Student: What surface does this minibinder cover on its target, the ribosomal protein L7Ae/L30e/S12e/Gadd45 from Aminomonas paucivorans?

Target: MEGGPKREERILGCLGILRRMGALVPGQDRVERALRSSGKWLVLFAEDTNGAVLRRLGALAARQGATIRPLKGIDRRLLGERLGLRPVQVLALPADEPLAERLSGWCDEGSDVHEQNQGV

Starting binder: MRRAERAFERRLRSFSPRQRERARALRADYVRLIERYAGIPPDDLSEEEFAAVARARRNLLRAVRRAA

Co-folded model of the target and the binder:
């Protein structure tokens, strides 16, 4: 049966478009700088992100009111490869980016997918 | 998704009805293009396709950032 793109492919496709538009902030140092700047951010992290990095970014995100979400099923190698970068653990994008809510939804599908798969 | 849609509408509270209608239309155009192209590797998008997506995003952001 032919299906549409997998969840991971949709996530990576959208991230790739955002990166090509210059709207994606890759890498821990740049993400931390973005979080400290004005504005609101969505932070995404690869499945295999280092625990110390996660604790640091989580604390900073909480202080700044930013949202942080795991990229389940996508490790730093796959993320870097699909974005044309070296392996990357973390990304940020503006929270007011219209894709942000769709990306968050696709990230969450690994947990609460049943009703969505039932056609609603 | 509904949470994000409510957040978008909340940003529009200070907008006039005409400005809100425009912002909603621009958002719909951008989201439609993204859904069309999300399954295609980004490097396989033609320059024309990519420019359309980038323009739609830029138009939406200008409408919501300037009026706020």
């Amino acid at each position: 049966m032919e299906g549409g793109p997998k969840r991971e492919e949709r996530i990576l496709g959208c991230l790739g478009i955002l990166r090509r538009m210059g709207a994606l902030v890759p890498g821990q140092d740049r993400v931390e700088r973005a979080l400290r700047s004005s504005g609101k951010w969505l932070v995404l992290f690869a499945e295999d992100t280092n625990g110390a990095v996660l604790r640091r970014l989580g604390a900073l995100a909480a202080r700044q009111g930013a949202t942080i979400r795991p990229l389940k099923g996508i490790d730093r190698r796959l993320l870097g490869e699909r974005l044309g970068l070296r392996p990357v653990q973390v990304l940020a994008l503006p929270a007011d980016e219209p894709l942000a809510e769709r990306l968050s939804g696709w990230c969450d599908e690994g947990s609460d997918v049943h009703e969505q798969n039932q056609g609603v | 998704m509904r949470r994000a849609e409510r957040a978008f509408e909340r940003r529009l509270r200070s907008f006039s009805p005409r400005q809100r209608e425009r912002a909603r239309a621009l958002r719909a155009d951008y989201v439609r293009l993204i859904e069309r192209y999300a399954g295609i590797p980004p490097d396989d998008l033609s320059e024309e396709e990519f420019a359309a997506v980038a323009r739609a995003r830029r138009n939406l952001l200008r409408a919501v950032r300037r009026a706020a």

Tutor: It covers a largely helical patch, where the target's I17, M21, P98 and L99 lie among charged R20, D96, E97, E101 and R102. All structures and binding effects here are a model's predictions, presumably sensible but not measured. Each trial is compared with the parent, the best design so far.

Student: The first trial is M1E+A38H. The binder's M1 grazes target R102, and A38, in helix 2, brushes target E9, R10, G13 and C14. What happens?

Tutor: It ranks about the same. E1 still only grazes R102, and H38 rests on the target's R10 and G13, with no evident net benefit.

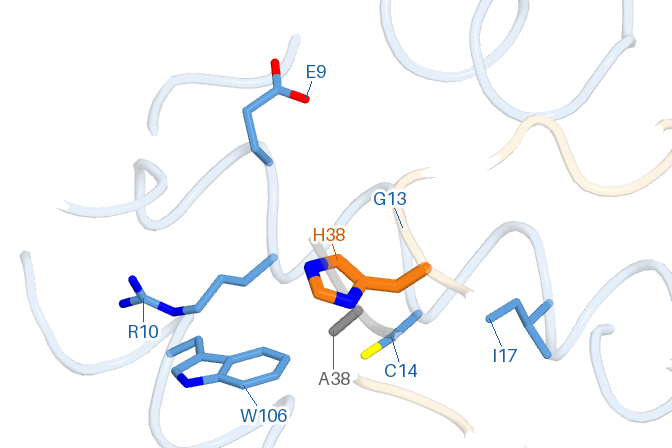
A38H beside target R10, G13 and C14, with the old side chain gray, the new one orange and target residues blue. Throughout, dashed lines are the polar contacts of just the one model drawn; the text follows the consensus of the predictions, so the two can differ.

Student: What about A38V, at that same lightly touching alanine?

Tutor: It is predicted to boost binding and becomes the parent. V38 packs against the target's R10, G13 and C14. A compact, branched side chain probably fills the space beside the glycine, reaching the cysteine that histidine does not pack against.

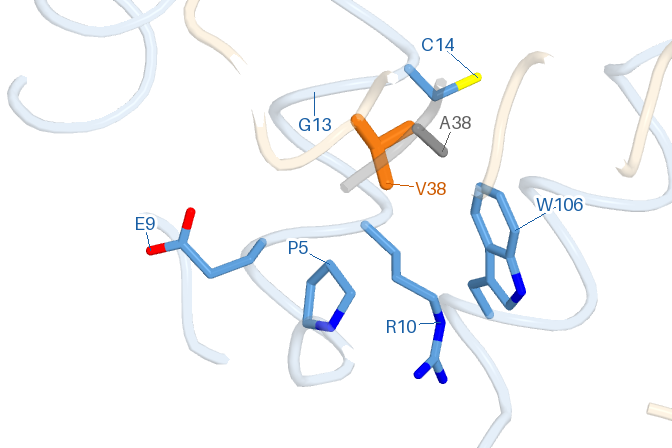
A38V with target R10, G13 and C14.

Student: Next is Y30K+D43Y+L60M. Y30, in helix 2, hydrogen-bonds to target E97 and lies on P98 and L99. Loop residue D43 skims target R20, and L60, in helix 3, meets P98.

Tutor: This ranks far worse, with no reliable placement of the binder. Trading an aromatic ring for a charge over nonpolar residues is a plausible cause, though the replacements can't be separated.

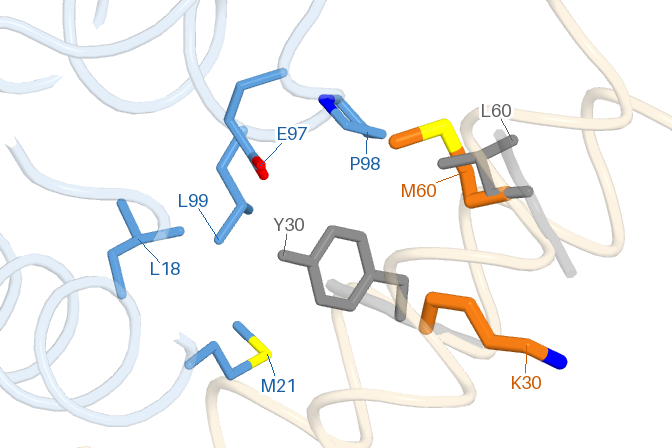
Y30K and L60M overlaid on the parent's pose, near target E97, P98 and L99.

Student: And R11K+R57L+R65K? R11, in helix 1, forms a salt bridge with target E101. In helix 3, R65 pairs with target D96, while R57 pairs with E97 and lies on M21.

Tutor: Predicted binding diminishes sharply, and the pose becomes uncertain. Leucine cannot form a salt bridge, and lysine has less reach than arginine, so several charge pairs may suffer together.

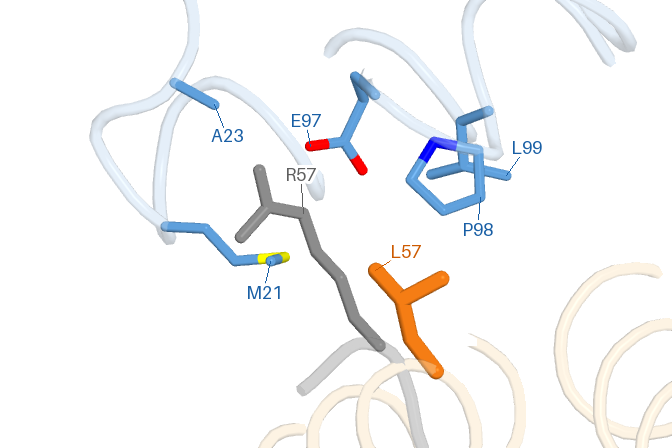
R57L near target M21 and E97.

Student: How about A4Y+F50L+R57W? A4, in helix 1, touches target E101; F50, in helix 3, covers target R20 and M21; R57 again holds M21 and E97.

Tutor: It ranks far worse and has no dependable pose. Tryptophan removes the charge facing the target's E97, and either added ring might crowd the interface.

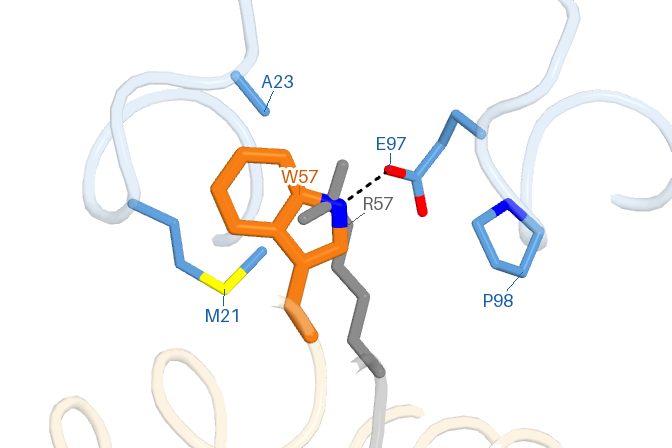
R57W near target M21 and E97.

Student: R3L replaces a helix 1 arginine that pairs with target D108 and D112. Does that matter?

Tutor: The ranking is essentially unchanged. L3 makes no lasting contact, so those peripheral salt bridges seem dispensable.

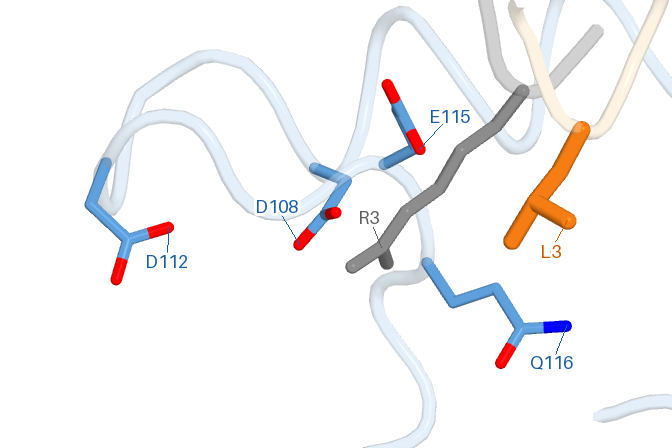
R3L with target D108 and D112.

Student: And A4G, removing the methyl group that rests on target E101?

Tutor: It ranks level with the parent. G4 hardly reaches E101, and the binder loses R11's bridge to that residue and L45's backbone hydrogen bond to target R20. Apparently these contribute little here.

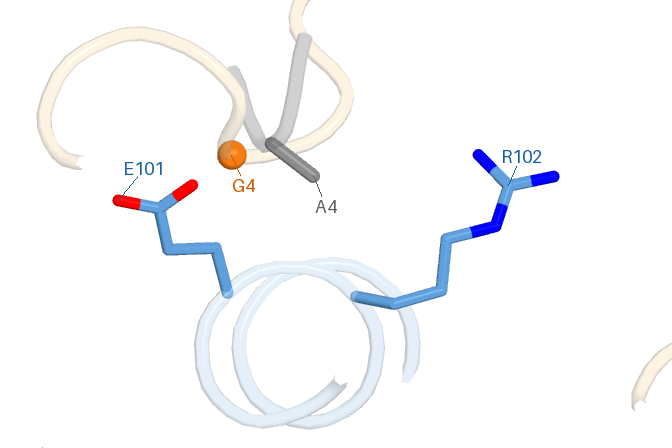
A4G with target E101 and R102.

Student: Now R27Q+Y30K+L60W. R27, in helix 2, sits near the like-charged target R102; Y30 contacts target E97, P98 and L99; L60 touches P98.

Tutor: The variant ranks far worse, without a trustworthy pose. Any relief of repulsion is presumably outweighed by losing the tyrosine or forcing tryptophan against the target's P98.

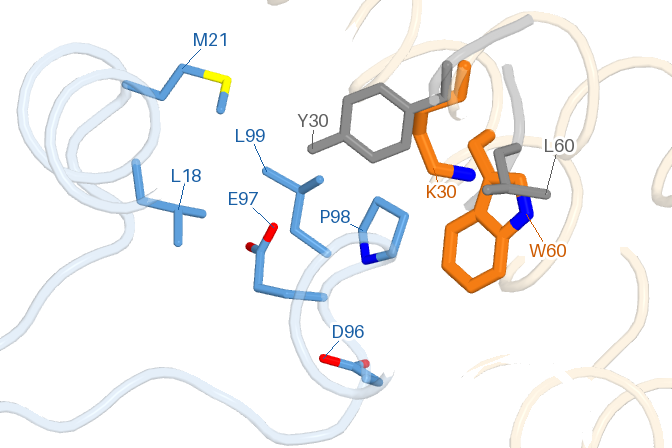
Y30K and L60W near target E97, P98 and L99.

Student: What of R27D+L45E? R27 is that arginine near target R102. Loop residue L45 lies on target I17, and its backbone hydrogen-bonds to R20.

Tutor: The pair is predicted to diminish binding, and its placement is unclear. Acids near target arginines look attractive, but E45 may put a charge against nonpolar I17.

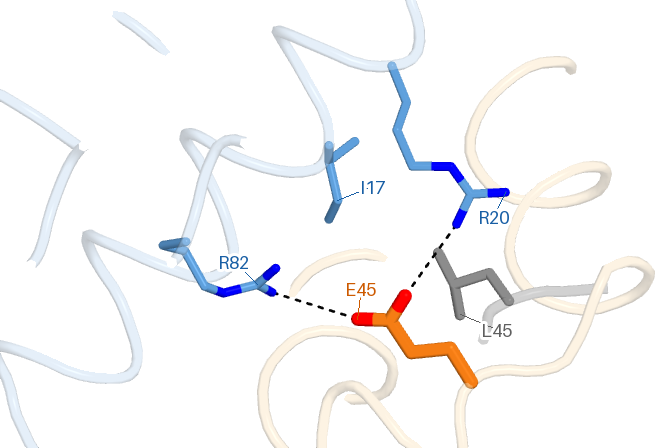
L45E near target I17, R20 and R82.

Student: Then A4S+I34K+Y37H. A4 touches target E101. In helix 2, I34 packs against target I17 and L99, and Y37 just brushes I17.

Tutor: This one ranks far worse, and no pose is convincing. I suspect K34 most, since burying a charge between hydrophobic side chains is costly, but it isn't tested alone.

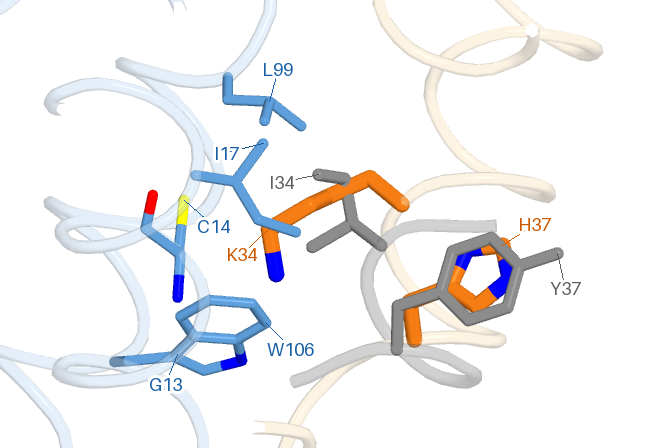
I34K and Y37H near target C14, I17 and L99.

Student: What about A4S+F50L, where A4 meets target E101 and F50 covers target R20 and M21?

Tutor: It ranks better and is the new parent. S4 contacts the target's E101 and R102, while L50 keeps only R20. The binder's D43 gains a salt bridge to target R19, though L45 loses its backbone hydrogen bond. Neither replacement can take sole credit. Both appear in earlier poor variants, whose trouble therefore probably lies with the accompanying changes.

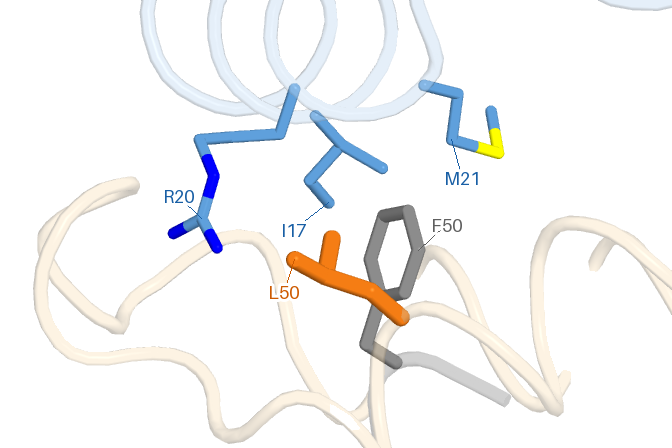
F50L with target I17, R20 and M21.

Student: Next, D44N+A54V. Loop residue D44 grazes target R20, and A54, in helix 3, sits on target M21.

Tutor: Predicted binding diminishes. N44 has no stable contact, and V54 still meets M21, but the binder shifts and its Y30 leaves target L99. Valine may be too bulky here, or the lost charge may matter.

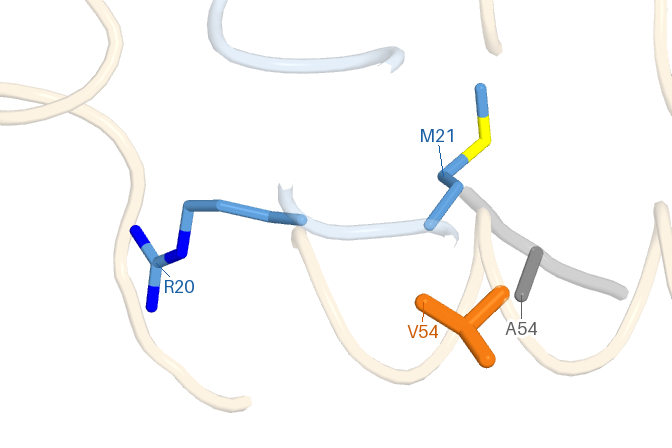
A54V with target R20 and M21.

Student: And E35Q+L50G+R57Q? E35, in helix 2, pairs with target R102; L50 rests on target R20; R57 contacts target M21 and E97.

Tutor: Far worse is how it ranks, with the docking unresolved. The glutamines cannot keep the salt bridges, and glycine both removes packing and tends to destabilize helices.

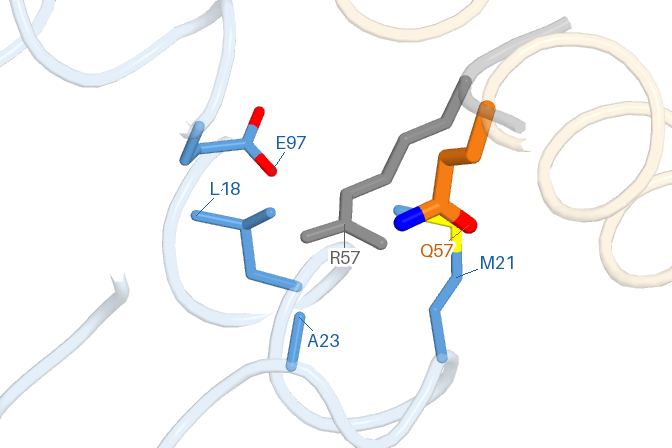
R57Q overlaid on the parent's pose, near target M21 and E97.

Student: How does E35Q+D43P+L61T fare? E35 pairs with target R102, D43 with target R19, and L61, in helix 3, lies on target D96 and P98.

Tutor: It ranks worse. The binder moves, Q35 only skims R102, and neither P43 nor T61 keeps hold of the target. Lost charge pairing and lost packing could both contribute.

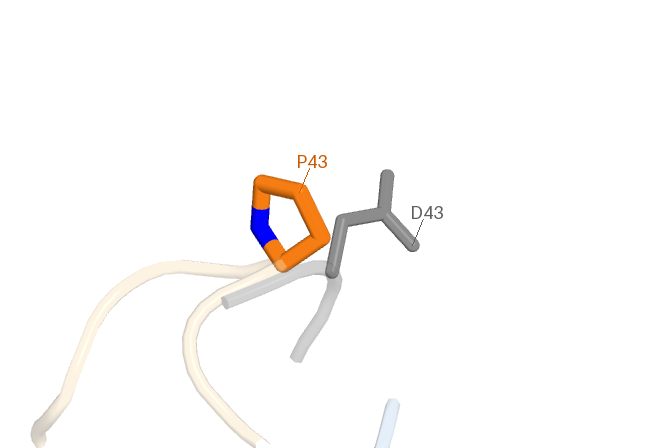
D43P, with the old binder overlaid on the new pose and no target residue near enough to draw.

Student: Consider D43P+L50K, changing the partner of target R19 and the leucine on target R20.

Tutor: It is predicted to diminish binding greatly, leaving no credible pose. Removing an acid and adding a base beside target arginines probably makes this region repulsive.

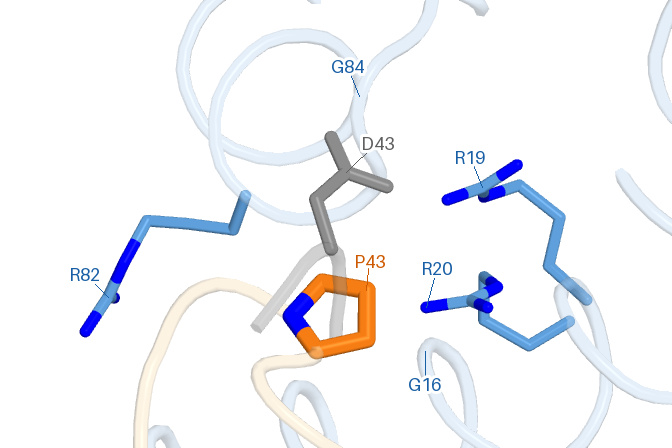
D43P overlaid on the parent's pose, near target R19 and R20.

Student: What about L50V+L61A? L50 touches target R20, and L61 touches target D96 and P98.

Tutor: The result ranks worse. V50 still reaches R20, but A61 loses contact, and the binder's R65 no longer pairs with target D96. The shorter side chains likely cover the surface less well.

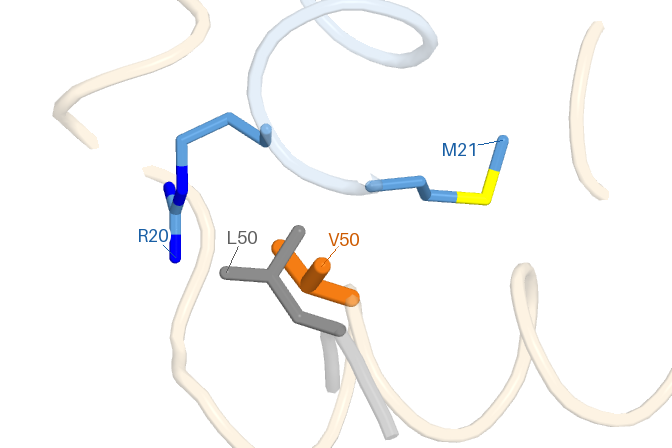
L50V with target R20 and M21.

Student: Then R2I+P42K+R65M. R2, in helix 1, is near target R102. Loop residue P42 rests on target G16, with a backbone hydrogen bond to R20, and R65 pairs with target D96.

Tutor: Binding is predicted to diminish. None of the new residues makes steady contact, and the binder's D43 loses its bridge to target R19. Lysine may be unwelcome near those arginines, and methionine cannot pair with an aspartate.

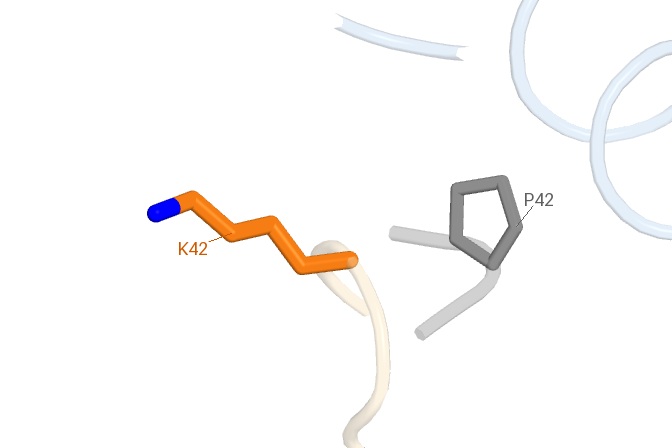
P42K, with the old binder overlaid on the new pose and no target residue near enough to draw.

Student: And E5R+I34V+P42V? E5, in helix 1, has no regular target contact. I34 sits on target I17 and L99, and P42 meets target G16 and R20.

Tutor: This ranks far better and becomes the parent. V42 packs against the target's G16, I17 and R20, V34 retains I17 and L99, and R5 grazes E101. The pose shifts, so the binder's R27 leaves target R102 to lie on P98 and pair with E101, while R11 bridges to target D96. Broader loop packing and better charge matching may explain the gain, but no replacement is isolated.

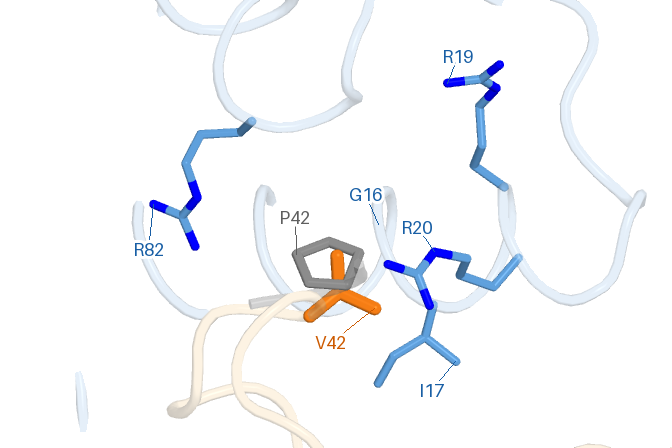
P42V with target G16, I17 and R20.

Student: What about D29E+Y30A in helix 2? D29 makes no steady contact, while Y30 hydrogen-bonds to target E97 and packs against it, P98 and L99.

Tutor: It ranks far worse, and the binder has no secure placement. Alanine supplies neither ring nor hydroxyl, making Y30A the likelier cause, consistent with the trials containing Y30K.

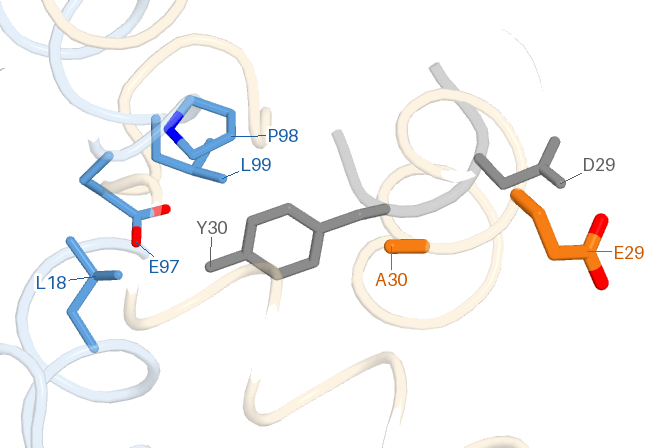
Y30A and D29E overlaid on the parent's pose, near target E97, P98 and L99.

Student: Which design is best overall?

Tutor: The one carrying A4S+E5R+I34V+A38V+P42V+F50L. It ranks far better than the start, and its interface is predicted with confidence.

Final binder: MRRSRRAFERRLRSFSPRQRERARALRADYVRLVERYVGIPVDDLSEEELAAVARARRNLLRAVRRAA

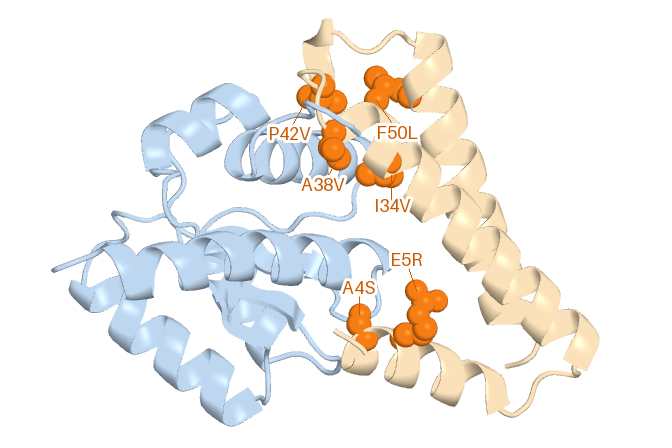
The final complex, with the target pale blue, the binder pale orange and side chains that differ from the start as orange spheres.

Student: So what does this target want from a binder?

Tutor: The predictions favor compact nonpolar side chains along the target's helix from R10 to M21. Binder V38 fits against R10 and C14, V42 and L45 cover I17, V34 spans I17 and L99, L50 rests on R20, and V53 and A54 meet M21. The target's P98 and L99 take binder V31 and Y30, whose hydroxyl bonds to E97, with L60 also on P98.

Around that core, they favor complementary charges: binder R11, R27 and R57 face target D96, E101 and E97, while binder E35 and D43 face target R102 and R20. Binder positions 3 and 4 appear more forgiving.

They disfavor replacing the binder's Y30 or R57, putting charges at its positions 34, 42, 45 or 50, enlarging A54 and shortening L61. Those warnings come from combined replacements, so each is an inference. Only A38V improves the ranking as a lone change.